# Fitting a minibinder to a cupin domain

The binder covers a patch of beta strands and neighbouring loops on a cupin type-1 domain-containing protein from Bacillaceae. The strands present leucine and isoleucine among small and polar residues, and several charged side chains lie alongside them.

Target sequence: MGNPDITMYYFEQNRYIPNHPYLPALHYKRAMENKEDEMEKVFQQNNWKNTWSGGVFSYHHYHSNTHEVLGVKTGSALLQIGGEGGSKLIVKSGDVLLLPAGTGHKKLSASPEFEVIGAYPNGEDYNIKTDVEKDLDGVQEEIESAFFPAADPVYGEDGPLSKMWRQK

The starting design is a helical minibinder of 68 residues.

Starting sequence: MSKLQKILDKIFKKMSKEELIEILRELLRLIMPEDETEFHIEDAKEMSKEEVITILLAVTEYIRREFP

All structures and outcomes here are computed predictions, plausible but not confirmed by measurement. Each mutant is made from, and compared with, the current lead: the best design so far, beginning with the starting one.

## Mutant 1: H40Y and Y62H

Do H40Y and Y62H together improve predicted binding, or are they a liability?

Result: They are a liability. At binder position 40, tyrosine keeps histidine's packing against target L89 and I90 and adds a hydrogen bond to the I90 backbone. At 62, histidine still meets target L78 and L108 but no longer reaches K88. Either replacement could be responsible, and neither is kept.

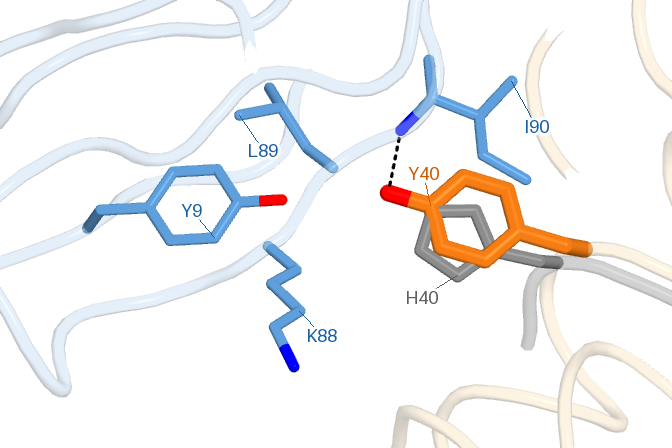
H40Y near target Y9, K88, L89 and I90, with the old side chain gray, the new one orange and target residues blue. The close-ups each come from a single predicted structure, whose polar contacts are dashed; the text goes by what most predictions agree on, which may be fewer bonds.

## Mutant 2: E61L

Does E61L represent an improvement in modelled binding?

Result: No, it is neither better nor worse. Binder E61, in helix 4, rests against target S109, while leucine finds no lasting contact. That interaction seems to contribute little, and the lead keeps E61.

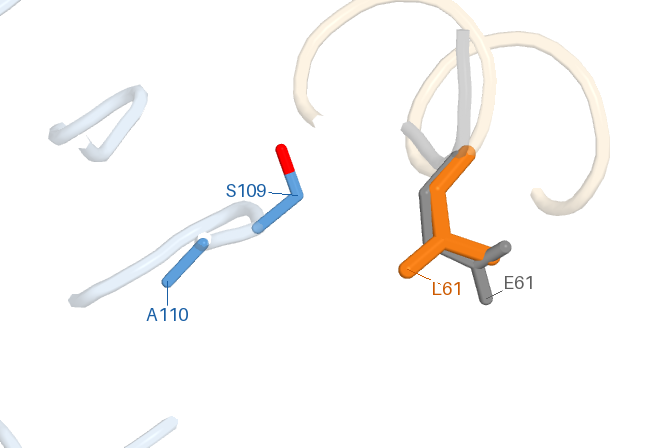
E61L beside target S109 and A110.

## Mutant 3: I31R

Is the I31R mutant predicted to be the better binder?

Result: No, it is predicted to be far worse. Binder I31, in helix 2, lies against target L78. The mutant cannot be placed reliably on the target, so its contacts are unknown. A long, charged side chain is probably a poor partner for that leucine.

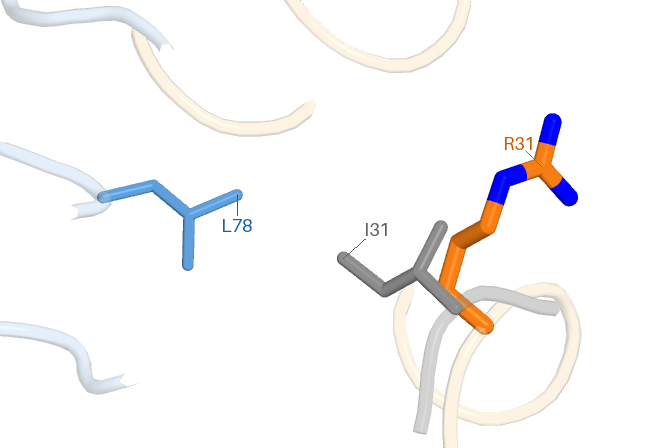
I31R beside target L78.

## Mutant 4: F39D and I55A

With F39D and I55A, would the binder be expected to hold the target more firmly?

Result: Yes, more firmly. In binder helix 3, aspartate turns F39's packing against target K29 into a salt bridge. In helix 4, I55 presses on target I90, whereas alanine only grazes it and S76.

Elsewhere, binder H40 gains a hydrogen bond to the target's I90 backbone, binder A58 meets target A77, and binder D43 switches from target R30 to K29. Better charge pairing and less crowding may both help, though this mutant cannot separate them. Both replacements enter the current lead.

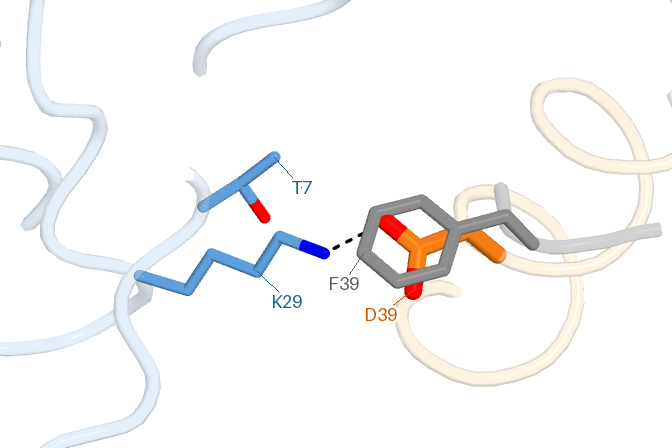
F39D near target T7 and K29.

## Mutant 5: H40Y

Does H40Y alone improve computed binding, or is it a liability?

Result: It is a liability. Binder H40 touches target L89 and I90 and hydrogen-bonds to the I90 backbone. Tyrosine retains only the I90 packing, suggesting that its larger ring fits this strand less well.

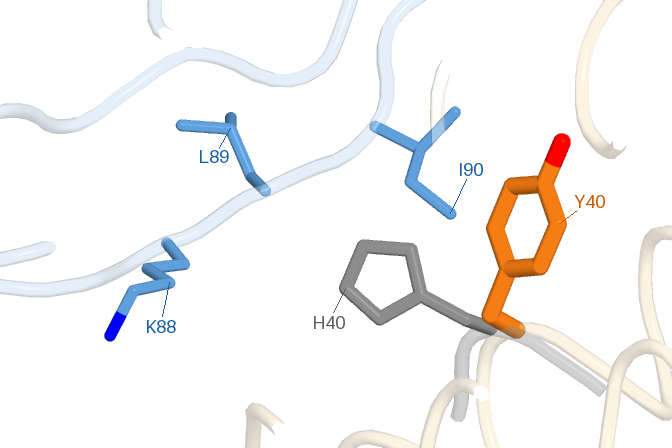
H40Y beside target K88, L89 and I90.

## Mutant 6: E61T

Is E61T an improvement in predicted binding?

Result: No, it makes no real difference. Threonine touches target S109 as glutamate does, so the charge at binder position 61 again looks dispensable. The lead is unchanged.

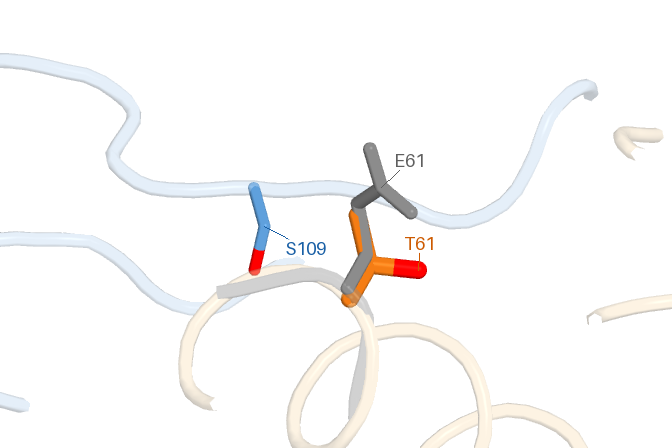
E61T next to target S109.

## Mutant 7: A55H

Is the A55H mutant predicted to bind better?

Result: No, far worse. Binder A55 only brushes target S76 and I90, and with histidine no dependable bound arrangement emerges. There may be too little room here for a ring.

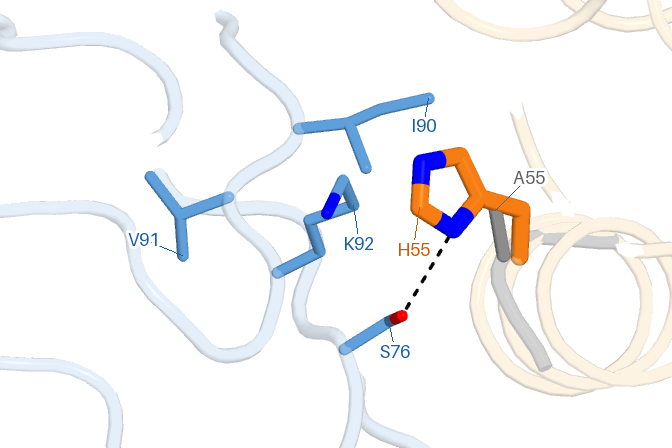
A55H near target S76, I90, V91 and K92.

## Mutant 8: E51K

Would E51K give the binder a firmer modelled hold?

Result: Yes, a firmer one. Binder E51, in helix 4, forms a salt bridge with target K92 but sits near the like-charged target E33. Lysine pairs with target E33 and E36, and both touches target S93 and hydrogen-bonds to its backbone. Binder D43 meanwhile trades target K29 for R30 and K92. Turning repulsion into attraction probably explains the gain, and E51K joins the current lead.

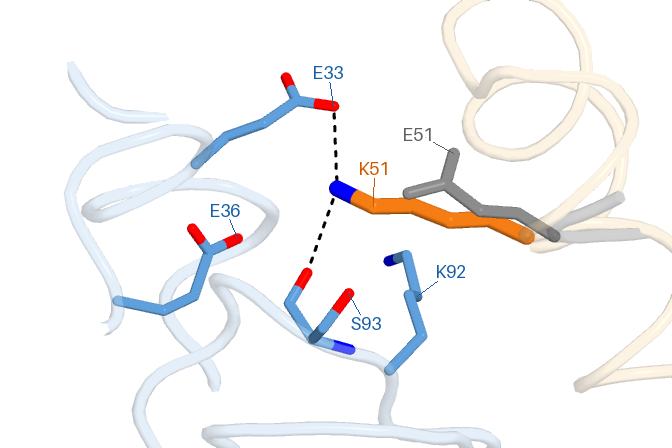
E51K among target E33, E36, K92 and S93.

## Mutant 9: L28F and Y62S

Do L28F and Y62S help predicted binding, or hinder it?

Result: They hinder it severely. In the lead, binder L28 meets target I90, and binder Y62 covers target L78, K88 and L108. The mutant has no trustworthy placement. Crowding at 28 and loss of the ring at 62 are both possible causes.

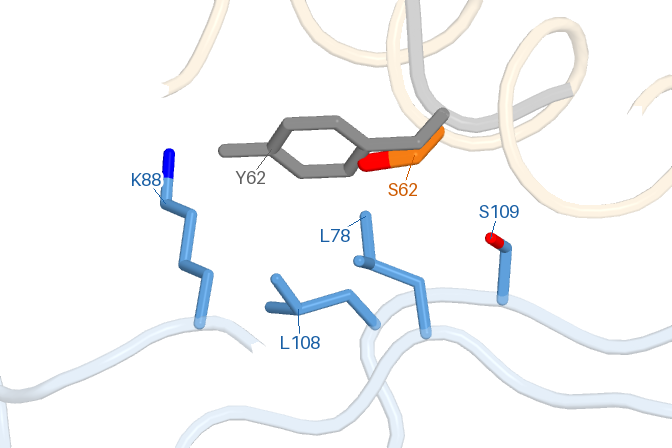
Y62S near target L78, K88, L108 and S109.

## Mutant 10: A55I

Does A55I represent an improvement in computed binding?

Result: No, a large regression. Where alanine makes scant contact, the restored isoleucine presses against target S76, I90 and K92. However, binder H40 loses its hydrogen bond to the target's I90 backbone, and binder M32 leaves target K88. As with histidine, bulk at 55 seems to stop the binder from seating properly.

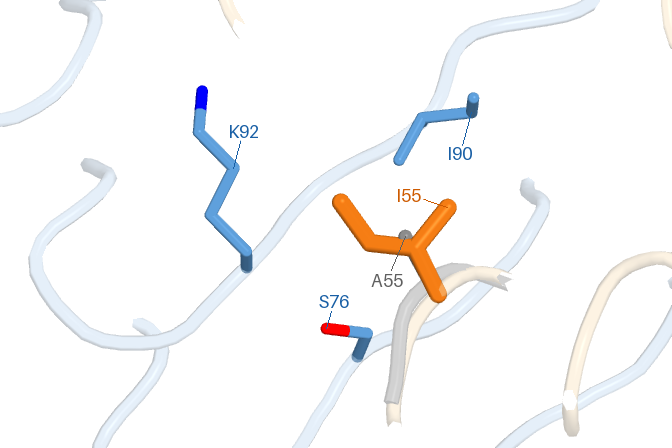
A55I beside target S76, I90 and K92.

## Mutant 11: R65Q

Is the R65Q mutant predicted to be the better binder?

Result: No, it is predicted to be comparable. Binder R65, in helix 4, hydrogen-bonds to the backbone of target L108, a residue that glutamine hardly reaches. The bond appears to matter little, and the lead retains R65.

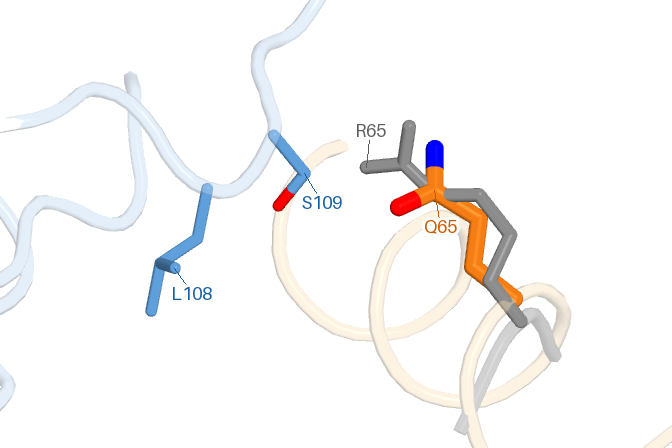
R65Q near target L108 and S109.

## Mutant 12: H40G

With H40G, would the binder be expected to hold on more firmly?

Result: No, far less firmly. Glycine has no side chain to supply histidine's packing against target L89 and I90 or its hydrogen bond, and it makes no stable contact. It may also loosen binder helix 3.

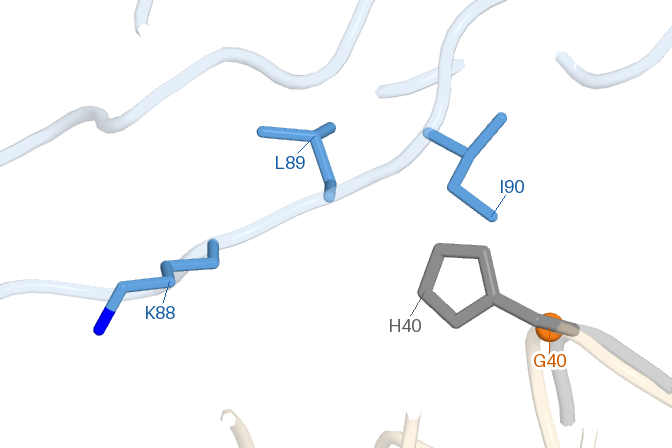
H40G beside target K88, L89 and I90.

## Mutant 13: M1Q and Y62H

Do M1Q and Y62H improve modelled binding, or are they a liability?

Result: They are a liability. Glutamine at the binder's N terminus keeps methionine's contact with target P112. H62 stays on target L78 and L108 but again loses K88. This points toward Y62H as the cause, although it has not been tested alone.

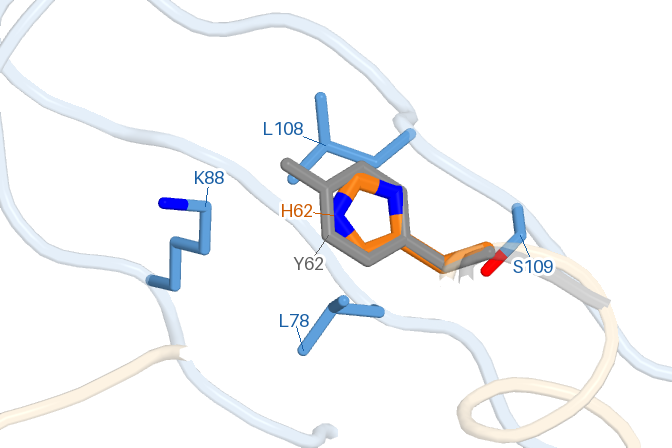
Y62H near target L78, K88, L108 and S109.

## Mutant 14: H40M

Does H40M represent an improvement in predicted binding?

Result: No, a regression. Methionine preserves the packing against target L89 and I90 but cannot make histidine's hydrogen bond to the backbone. Nonpolar contact alone seems to be insufficient here.

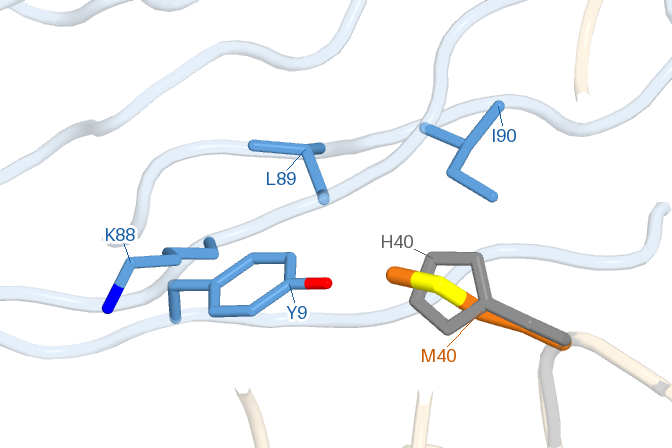
H40M near target Y9, K88, L89 and I90.

## Mutant 15: H40P

Is the H40P mutant predicted to bind better?

Result: No, far worse, and its position on the target is uncertain. Proline removes the ring that engages target L89 and I90 and, lacking a backbone NH, probably disrupts binder helix 3 as well.

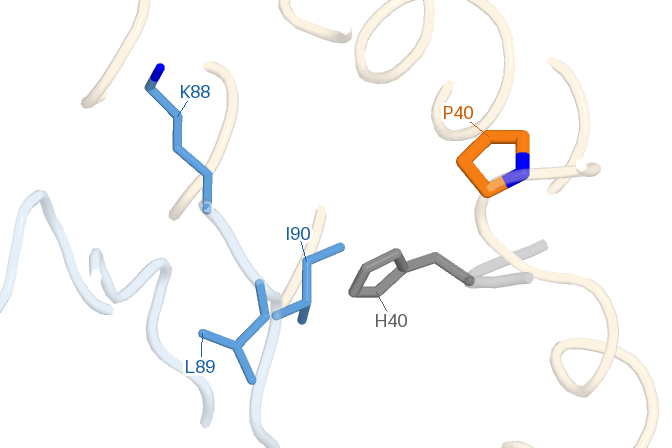
H40P, overlaid on the earlier design's pose, beside target K88, L89 and I90.

## Mutant 16: D39R

Would D39R tighten the binder's predicted hold?

Result: No, it holds about as firmly as before. In the current lead, binder D39 only skims target K29, so there is apparently little to lose. Arginine settles against target T7 instead, and binder Q5 meets target P112. D39 stays.

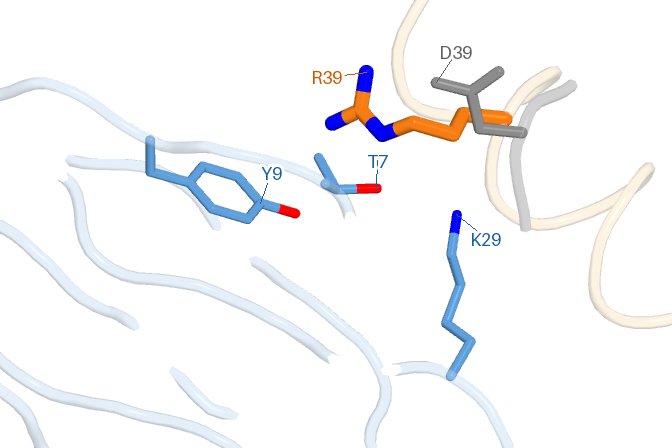
D39R near target T7, Y9 and K29.

## Mutant 17: I31E and M32P

Do I31E and M32P improve computed binding, or are they a liability?

Result: They are a serious liability. Binder position 31 exchanges packing against target L78 for a salt bridge with target K88, while proline in the adjoining loop gives up M32's contact with that lysine. Binder H40 also loses target L89 and its hydrogen bond to I90. The salt bridge and new contacts along binder helix 4 apparently cannot compensate, though the two replacements' effects are not separable.

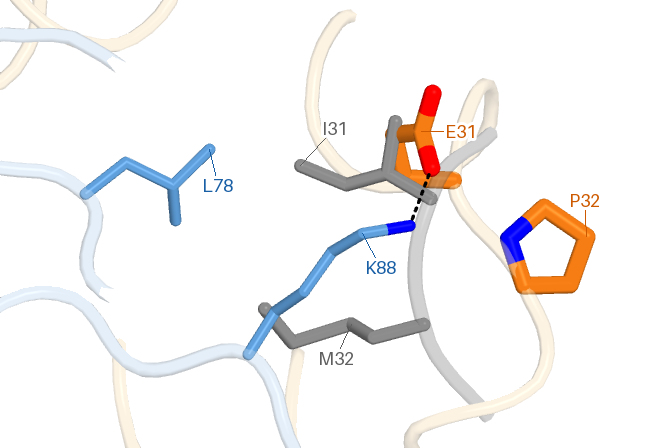
I31E and M32P beside target L78 and K88.

## Mutant 18: A58I

Does A58I represent an improvement in modelled binding?

Result: Yes, an improvement. Binder A58, in helix 4, touches target A77 and A110 and makes a backbone hydrogen bond to S109. Isoleucine keeps all of these and also reaches target S76, L78 and S111, suggesting that it fills space left open among mostly small residues. Binder I31 and E36 gain hydrogen bonds to target K88 and S87 respectively, although binder K51 loses its salt bridge with target E36. A58I joins the current lead.

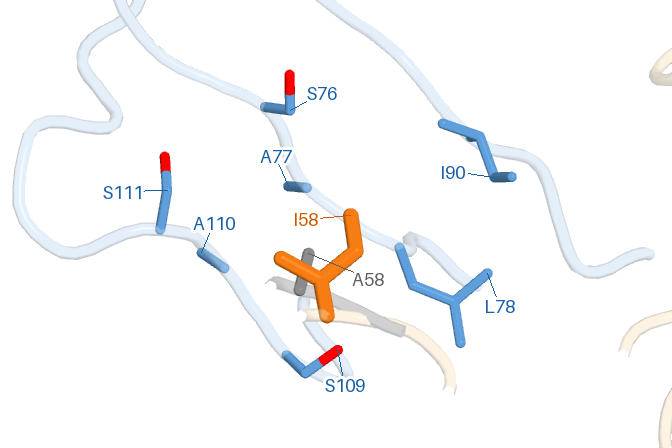
A58I among target S76, A77, L78, I90, S109, A110 and S111.

## Mutant 19: E36K and D39K

Is the mutant with E36K and D39K predicted to be the better binder?

Result: No, it is predicted to be far worse. Binder position 36 gives up its hydrogen bond to target S87 and lies against target T7 and Y9. Binder D39 now has a hydrogen bond to target T7 and a salt bridge with K29, whereas lysine scarcely touches either. Binder I31, M32 and K51 lose interactions too. Added positive charge near target K29 may be unfavourable, but D39R is neutral in an earlier lead, so position 39 cannot be singled out.

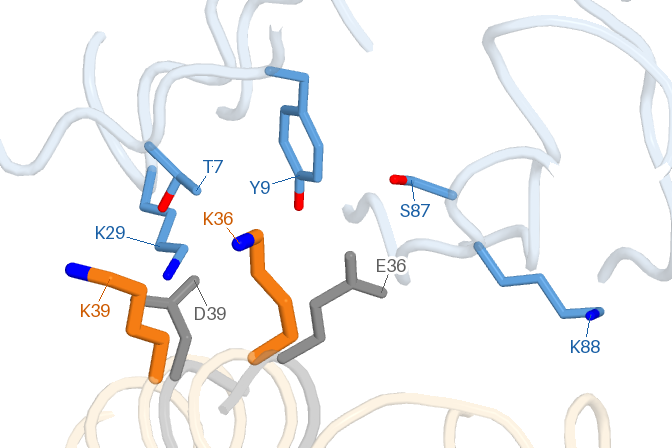
Binder E36K and D39K near target T7, Y9, K29, S87 and K88.

## The final design

The best design is mutant 18, which carries F39D, E51K, I55A and A58I. It is predicted to bind far better than the starting design, and its interface is modelled with confidence.

Final sequence: MSKLQKILDKIFKKMSKEELIEILRELLRLIMPEDETEDHIEDAKEMSKEKVITALLIVTEYIRREFP

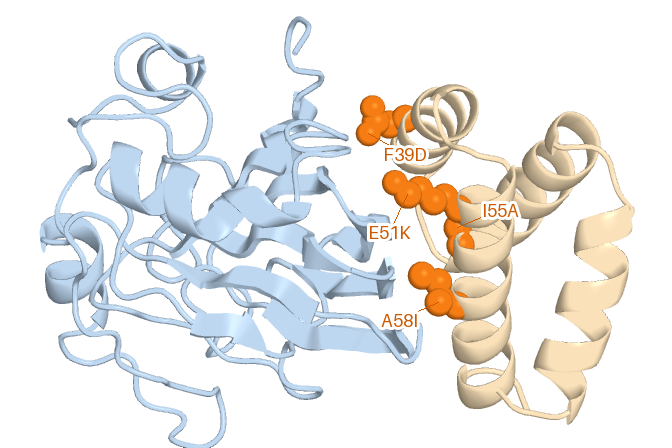
The final complex, with the target pale blue, the binder pale orange and side chains that differ from the start as orange spheres.

## What this target wants from a binder

The predictions favor a close fit around target L78 and the strand from K88 to I90. At binder position 40 they prefer histidine, which combines packing with a hydrogen bond to the target backbone, over tyrosine, methionine, glycine or proline. In binder helix 4 they favor a small side chain at 55 and a larger nonpolar one, isoleucine, at 58. Nonpolar I31 suits target L78. Binder L28, M32 and Y62 also look worth keeping, though that evidence comes from paired replacements.

Around this core, the predictions favor lysine at binder position 51, facing target E33. The acidic binder residues E36 and D39 fare much better than two lysines, while positions 61 and 65 tolerate the replacements tried.

The changes to avoid, by these predictions, are bulk at binder position 55, charge at 31, loss of H40, a smaller side chain at 62, and positive charge at 36 and 39 together.